# Reading antibody edits against an Arthrobacter DUF4440 protein

The target is a DUF4440 domain-containing protein from Arthrobacter.

Target sequence: MGNTASTVHFHDQYLAAWNQAMATGDSTPIEACLASGYHGWLGSSADAAEPFDGEGARKGFRDTVQALQGSTVHAGFRTVAPRGREEAVVFYEMTYRNKGEITARALLMESWRLEDSRWLLCRDVTEVNVGQPGV

Starting antibody Fv, with VH and VL each numbered sequentially: VH: QVQLVQSGAEVKKPGASVKVSCKASGYSLTPWLMHWVRQAPGQGLEWVGWILKPLNSTFYAQKFRGRVTMTRDTSISTAYMELSRLRSDDTAVYYCARLPNSISDGDDTYWGRGTLVTVSS VL: QAVLTQPPSVSGAPGQRVTISCTGSSSNIGGGIPVHWYQQLPGTAPKLLIYGNNKRRSGVPDRFSGSKSGTSASLAITGLQAEDEADYYCQSGDDSELVYVFGGGTQLTVL

The two are predicted to dock like this:
Amino acid sequence: MGNTASTVHFHDQYLAAWNQAMATGDSTPIEACLASGYHGWLGSSADAAEPFDGEGARKGFRDTVQALQGSTVHAGFRTVAPRGREEAVVFYEMTYRNKGEITARALLMESWRLEDSRWLLCRDVTEVNVGQPGV
Amino acid sequence: QVQLVQSGAEVKKPGASVKVSCKASGYSLTPWLMHWVRQAPGQGLEWVGWILKPLNSTFYAQKFRGRVTMTRDTSISTAYMELSRLRSDDTAVYYCARLPNSISDGDDTYWGRGTLVTVSS
Amino acid sequence: QAVLTQPPSVSGAPGQRVTISCTGSSSNIGGGIPVHWYQQLPGTAPKLLIYGNNKRRSGVPDRFSGSKSGTSASLAITGLQAEDEADYYCQSGDDSELVYVFGGGTQLTVL
Repeated sequence: MGNTASTVHFHDQYLAAWNQAMATGDSTPIEACLASGYHGWLGSSADAAEPFDGEGARKGFRDTVQALQGSTVHAGFRTVAPRGREEAVVFYEMTYRNKGEITARALLMESWRLEDSRWLLCRDVTEVNVGQPGV
Repeated sequence: QVQLVQSGAEVKKPGASVKVSCKASGYSLTPWLMHWVRQAPGQGLEWVGWILKPLNSTFYAQKFRGRVTMTRDTSISTAYMELSRLRSDDTAVYYCARLPNSISDGDDTYWGRGTLVTVSS
Repeated sequence: QAVLTQPPSVSGAPGQRVTISCTGSSSNIGGGIPVHWYQQLPGTAPKLLIYGNNKRRSGVPDRFSGSKSGTSASLAITGLQAEDEADYYCQSGDDSELVYVFGGGTQLTVL
């Protein structure tokens, strides 16, 4: 078993945490993946990127899964790039689906670190498409 | 503490449109999930819909679909609600708000002061 | 469309206890969706009092309490004071229509 196979497994668990949270409206499984020093950026092609910290992410993920309850997420074009044994960077497109229809897309870059035998999300950048669903 | 500063009162004729703004004050960003709620004179609170910042997703109460559009401009920390084809029974105070959810701290709930929209012939 | 039913008005004397009911259905309160309570003074925006059925917002006196049973919720106010005179709204979600819903409101008069 190589580093790549193990690294992909933790990210499959992260996507499963999103899908569990979307099903219940409870973002706790996602929040459990955040490192204590987490921070991120949220932007779109039409707007300036907005920085946020771990508390901002917790509130934002809560708002997101509440609003989008019943939706599912799927990763496409995913590349998991190990950075030694205890770090990885993940690039992917996340699609959001409701009743089989794609309702939104985002491009993700994520930095992950293995801490205390757990993979934790340390940093991400999210770029959303403006104009979905095309108005 | 986030403060939501709403645009001023509007007087409109039936058939017109109105666009109400809601700006996070000072150094604050708008909440990721912004709700719009209205209250006709002497009446109760009525939920209009929400807009979700990360995806620009919206969801509207059925009675407003086709007449309401919610947008945002993140560069100026502002959310908008536009209501078209106005009727006299659209006369109300329109609030932007972050509402509680099942797991959020109640201290993260806040409302704008409201924008009175009057529709009269 | 989902409806949360509140009595239009209630009244009480200073120092007494009043209760305000909020009755829904299996698609909202009865389905486990939390109930929140707001106080609205004339000319102002609503203020959250109780969230998640029974949790008080910071700064809300403990004489305000919330409860939920079956398809109904209740706001109780003990030690009634003149400044409690206001309109009170319950609010929940409804999973049959994926919407947010407010009760019709209750006018509390302190005699």

Every structure and binding outcome here is a computational prediction, and none has been measured.

## 1. VH K53Y and S102Q

What happens when tyrosine replaces a lysine in CDR-H2 and glutamine replaces a serine in CDR-H3?

Result: The mutant ranks far lower, so the start remains the working design. VH Lys53 rests against target Leu42 and Glu50 and forms a salt bridge with the glutamate, while VH Ser102 only grazes target Gly25. The mutant cannot be placed reliably. Losing the charge pair is a plausible cause, though either edit could contribute.

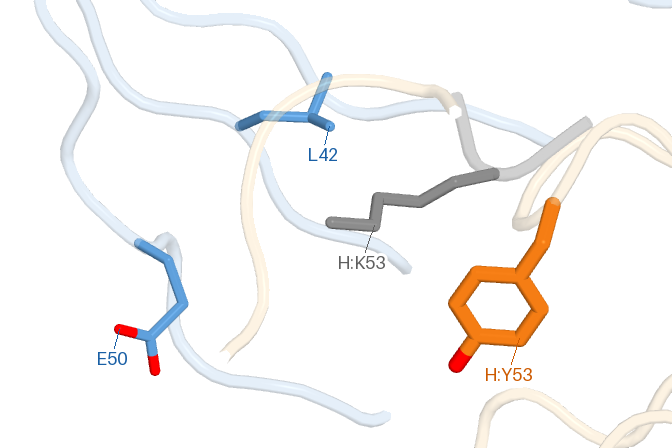
VH K53Y beside target Leu42 and Glu50, with the old side chain gray, the new one orange and target residues blue. Only one of the repeated predictions is pictured each time, with dashes for its possible hydrogen bonds; the discussion ignores those that don't recur across predictions.

## 2. VH R98N

Can asparagine stand in for arginine at the base of CDR-H3?

Result: The edit is expected to hurt and is dropped. VH Arg98 makes a salt bridge with Asp63 on a target helix. Asparagine is shorter and neutral, so it probably leaves that acid without its partner, although the mutant's pose is too uncertain to show this.

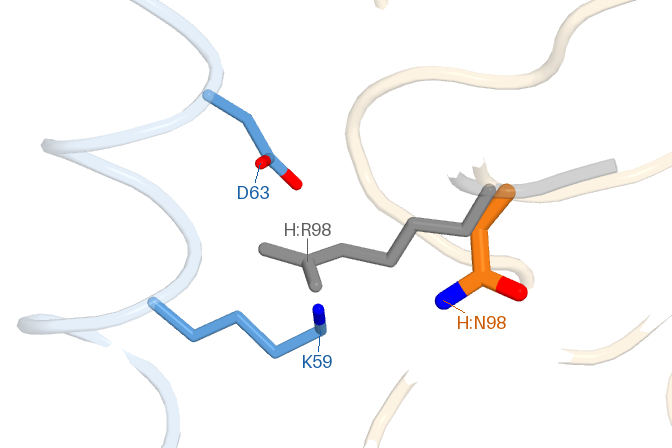
VH R98N with target Lys59 and Asp63.

## 3. VH L52R and I103R

Suppose a leucine in CDR-H2 and an isoleucine in CDR-H3 both become arginine. Which way does the prediction move?

Result: The modelled interaction gets much weaker, and neither edit stays. VH Leu52 nestles against target Thr64, Ala67 and Leu68, and VH Ile103 lies along target Arg62. No dependable pose emerges for the mutant. A bulky charge on that largely nonpolar patch could be responsible, as could repulsion from target Arg62.

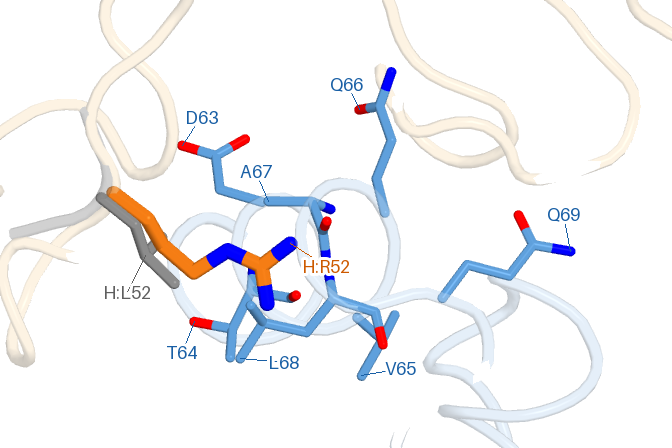
VH L52R, overlaid on the working design's pose, beside target Asp63 through Gln69.

## 4. VH K53R

Are lysine and arginine interchangeable at this CDR-H2 position?

Result: Arginine comes out behind in the prediction, so lysine stays. VH Arg53 keeps the contact with target Leu42 and the salt bridge to target Glu50, but no longer packs against that glutamate. VH Leu29 gains contact with target Phe52. Since the charge pair survives, the shape of the side chain seems to matter too.

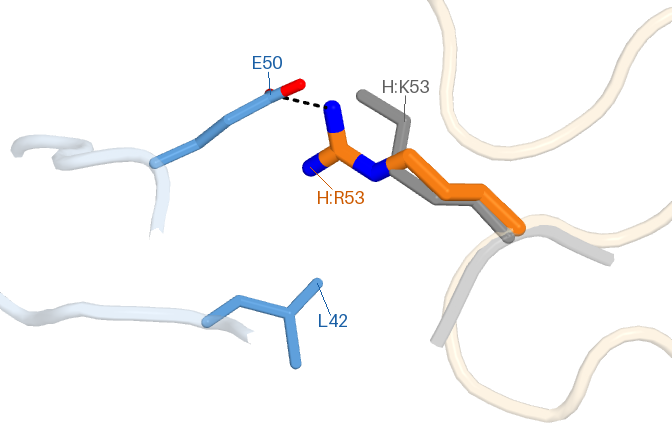
VH K53R with target Leu42 and Glu50.

## 5. VH I103L

What does moving a side-chain branch in CDR-H3 do?

Result: The ranking hardly moves, and the working design keeps isoleucine. VH Leu103 still touches target Arg62 and also reaches target Asp26. Meanwhile, target Gln66 trades a hydrogen bond with VL Tyr100 for one with VH Ser102. These similar nonpolar side chains appear to serve about equally well.

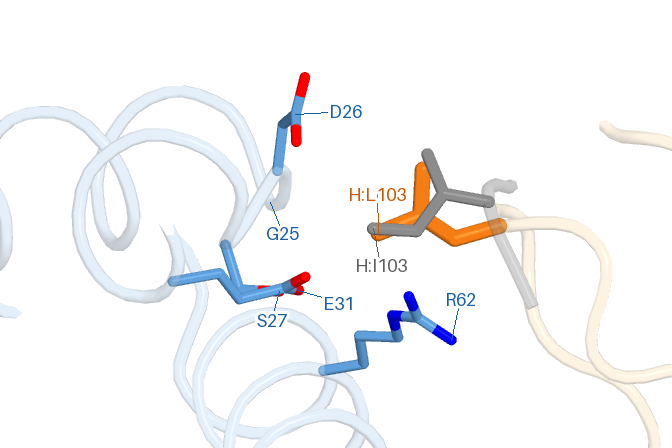
VH I103L near target Gly25, Asp26 and Arg62.

## 6. VH P54S and I103Y

How does the design fare with serine for proline in CDR-H2 and tyrosine for isoleucine in CDR-H3?

Result: This mutant ranks far higher and becomes the working design. Where VH Pro54 leans on target Leu42, serine instead hydrogen-bonds to target Thr64. VH Tyr103 lies against target Gly25 and Asp26, giving up isoleucine's contact with target Arg62.

Other residues adjust. VH Trp32 gains a hydrogen bond to the backbone of target Gly56 and contact with target Lys59, while leaving target Phe61. VH Asn56 hydrogen-bonds to target Asn129, and VH Asp108 stops packing against target Lys59. Serine supplies a hydroxyl and lifts proline's backbone restraint, which may let the loop settle, but this mutant cannot divide the credit between its edits.

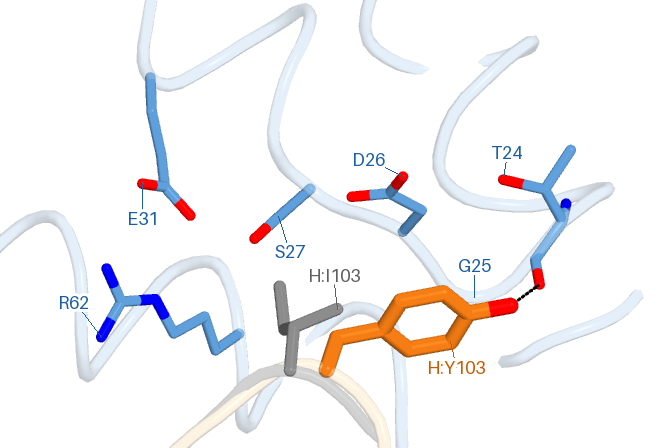
VH I103Y near target Gly25, Asp26 and Arg62.

## 7. VH W50M and L52S

What if two neighbouring CDR-H2 side chains become smaller?

Result: The pair falls far behind in the prediction and is set aside. In the working design, VH Trp50 covers target Ala67 and Leu68, and VH Leu52 meets target Asp63, Thr64 and Leu68. The mutant's placement is uncertain, but a flexible methionine and a small polar serine probably cover this helix less fully.

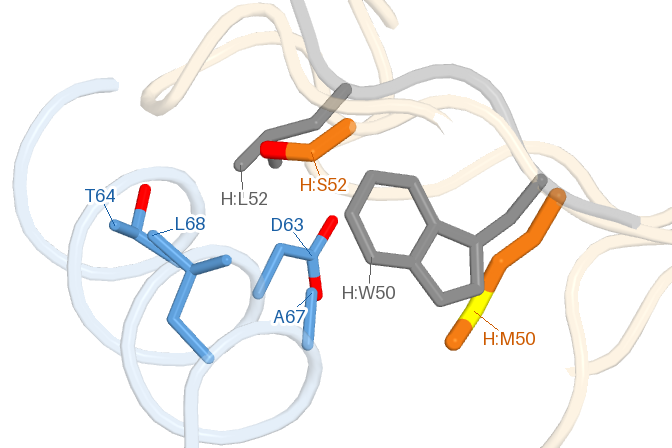
VH W50M and L52S, overlaid on the working design's pose, with target Asp63, Thr64, Ala67 and Leu68.

## 8. VL G93R

What follows when a glycine in CDR-L3 becomes arginine?

Result: The modelled interaction gets stronger, and the edit joins the working design. VL Gly93 has no lasting contact with the target. Arginine hydrogen-bonds to the backbone of target Gln66, Ala67 and Gln69 and rests against the last of these, although VH Asn101 loses its hydrogen bond to target Gln66. Carbonyl oxygens are often exposed where a helix ends, which likely suits a long, positive hydrogen-bond donor.

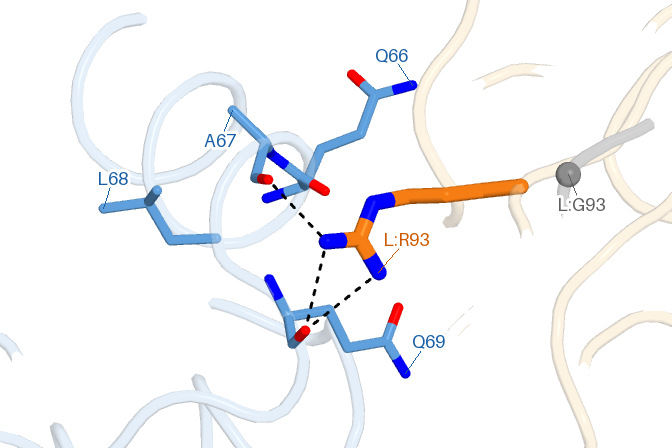
VL G93R with target Gln66, Ala67, Leu68 and Gln69.

## 9. VH W50V and VL D95M

Where does a mutant rank with valine for tryptophan in CDR-H2 and methionine for aspartate in CDR-L3?

Result: It ranks lower, and both edits are left behind. Valine loses the hold that VH Trp50 has on target Ala67 and Leu68. VL Met95 meets target Gly70, whereas the aspartate only brushes target Gln69.

The pose also shifts. VH Pro31, Leu55 and Phe59 pick up target Gly60, Thr64 and Leu68, respectively, but VH Trp32 loses target Phe52 and Gly56, including the backbone hydrogen bond. Removing the large ring may unseat the antibody, though the methionine's part is not isolated.

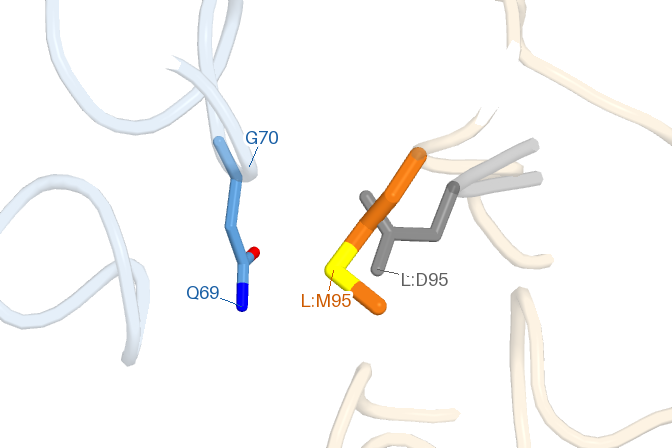
VL D95M with target Gln69 and Gly70.

## 10. VH K53I

How does a branched hydrocarbon compare with lysine in CDR-H2?

Result: Isoleucine is expected to hurt greatly and is not kept. The antibody adopts a different pose, in which VH Ile53 has no consistent partner. The salt bridge to target Glu50 and the contact with target Leu42 are both gone. Alongside the arginine mutant, this suggests that the site favors both lysine's charge and its slender reach.

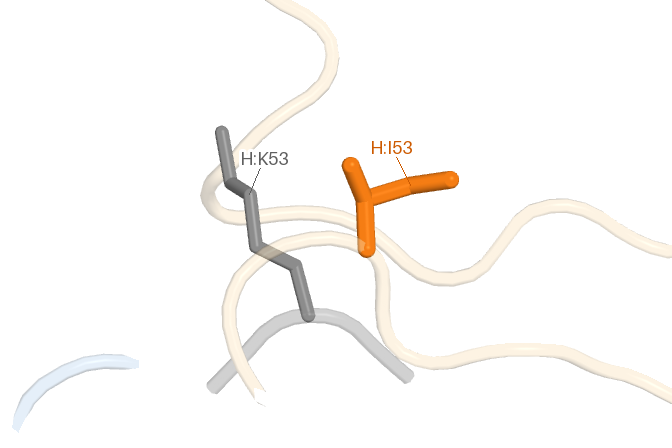
VH K53I, with the working design overlaid on the mutant's pose and no target residue near enough to draw.

## 11. VH Y103D

What is the effect of trading an aromatic ring in CDR-H3 for a short acid?

Result: The two come out about level in the prediction, and tyrosine stays. VH Asp103 gives up the contacts with target Gly25 and Asp26 and finds no stable replacement. Elsewhere, VH Asn101 hydrogen-bonds to target Asp63, and VH Asp108 forms a salt bridge with target Lys59. Against that, VH Asp73 nears the like charge of target Asp47, and VL Arg93 stops packing against target Gln69. Either these changes offset one another or the ring contributes little.

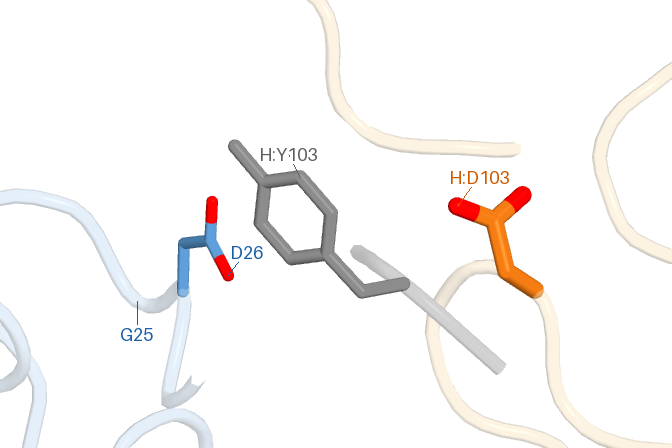
VH Y103D with target Gly25 and Asp26.

## 12. VL I33Q

Does it matter if an isoleucine in CDR-L1 becomes glutamine?

Result: The edit is expected to help and enters the working design. VL Ile33 merely skims target Gln69, whereas glutamine hydrogen-bonds to it. An amide can both donate and accept hydrogen bonds, which probably makes it the better partner for this polar loop residue. VH Lys53 stops packing against target Glu50 but keeps the salt bridge.

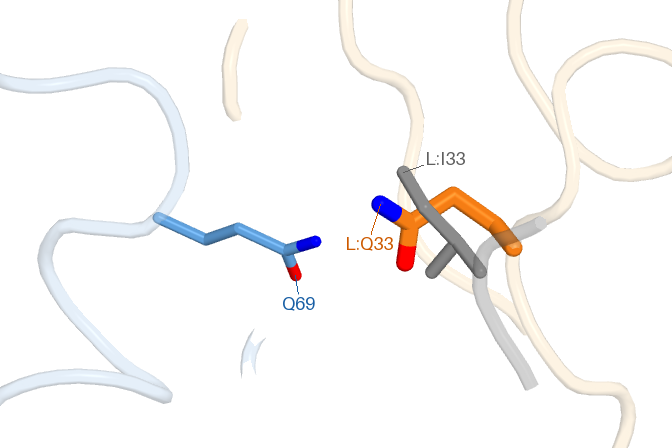
VL I33Q with target Gln69.

## 13. VH Y103E

Does glutamate behave like aspartate at this CDR-H3 position?

Result: The modelled interaction gets weaker, so tyrosine remains. In place of the ring's contacts with target Gly25 and Asp26, VH Glu103 brings a negative charge close to that aspartate. Its extra length may create a repulsion that the shorter acid avoids.

Other changes may contribute. VH Leu29 loses target Phe52 and Gly56, and VH Leu33 loses target Gln66. In return, VH Lys53 and Thr74 pack against target Glu50, and VL Arg93 hydrogen-bonds to the backbone of target Gln66.

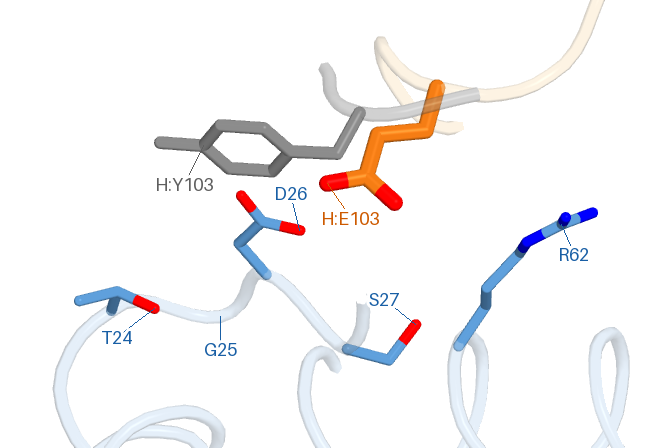
VH Y103E near target Gly25, Asp26 and Arg62.

## 14. VH W50Y and VL Q33N

What about exchanging one aromatic for another in CDR-H2, and one amide for another in CDR-L1?

Result: The mutant ranks far lower, and the working design stands. VH Tyr50 keeps tryptophan's contact with target Ala67 but misses target Leu68. VL Asn33 scarcely reaches target Gln69, and the hydrogen bond disappears.

VH Phe59 picks up target Leu68, and VH Lys53 and Thr74 pack against target Glu50. However, VH Leu29 loses target Phe52 and Gly56, and VH Leu33 loses target Gln66. Both replacements may simply be too small, though their effects cannot be separated.

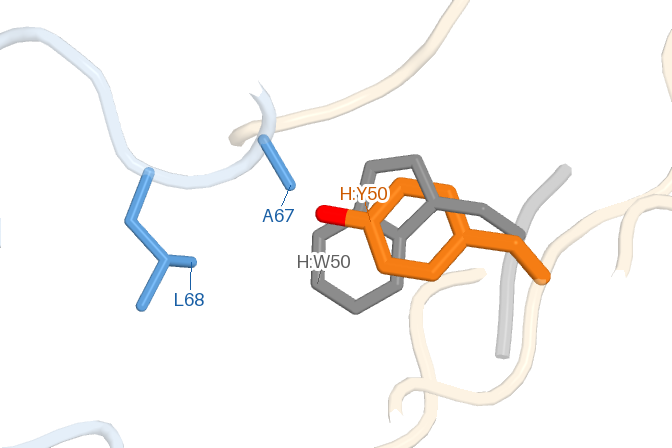
VH W50Y with target Ala67 and Leu68.

## What does this target want from a binder?

The best design overall carries VH P54S and I103Y with VL I33Q and G93R, and it comes out far ahead of the start in the prediction.

Its sequence: VH: QVQLVQSGAEVKKPGASVKVSCKASGYSLTPWLMHWVRQAPGQGLEWVGWILKSLNSTFYAQKFRGRVTMTRDTSISTAYMELSRLRSDDTAVYYCARLPNSYSDGDDTYWGRGTLVTVSS VL: QAVLTQPPSVSGAPGQRVTISCTGSSSNIGGGQPVHWYQQLPGTAPKLLIYGNNKRRSGVPDRFSGSKSGTSASLAITGLQAEDEADYYCQSRDDSELVYVFGGGTQLTVL

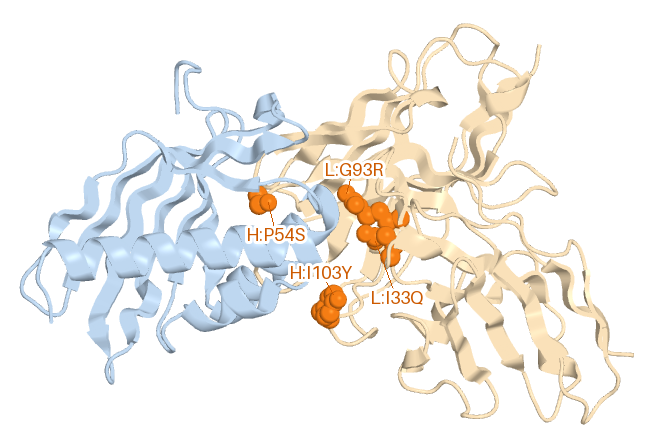
The whole final complex, with the target pale blue, the binder pale orange and the side chains that differ from the start as orange spheres.

The confidently modelled interface centres on a target helix. The predictions favor large nonpolar side chains, VH Trp50 and Leu52, over its Thr64, Ala67 and Leu68, although those antibody positions change only in paired edits. Nearby, VH Trp32 lies across target Leu42, Phe52 and the same helix. Target acids favor long, positive partners: VH Arg98 for Asp63, and VH Lys53, in preference to arginine, for Glu50.

Around target Gln69, the predictions favor hydrogen-bonding side chains with enough reach, VL Arg93 and Gln33. A small hydroxyl at VH 54 appears to suit target Thr64, though it is never tested alone. VH 103 is more tolerant, with leucine matching isoleucine and aspartate matching tyrosine.

The predictions argue against removing the salt bridges at VH 53 and 98, shrinking or charging the nonpolar cover on the helix, and bringing a negative charge close to target Asp26. Even within a chemical family, they favor the side chain whose length and shape fit its partner.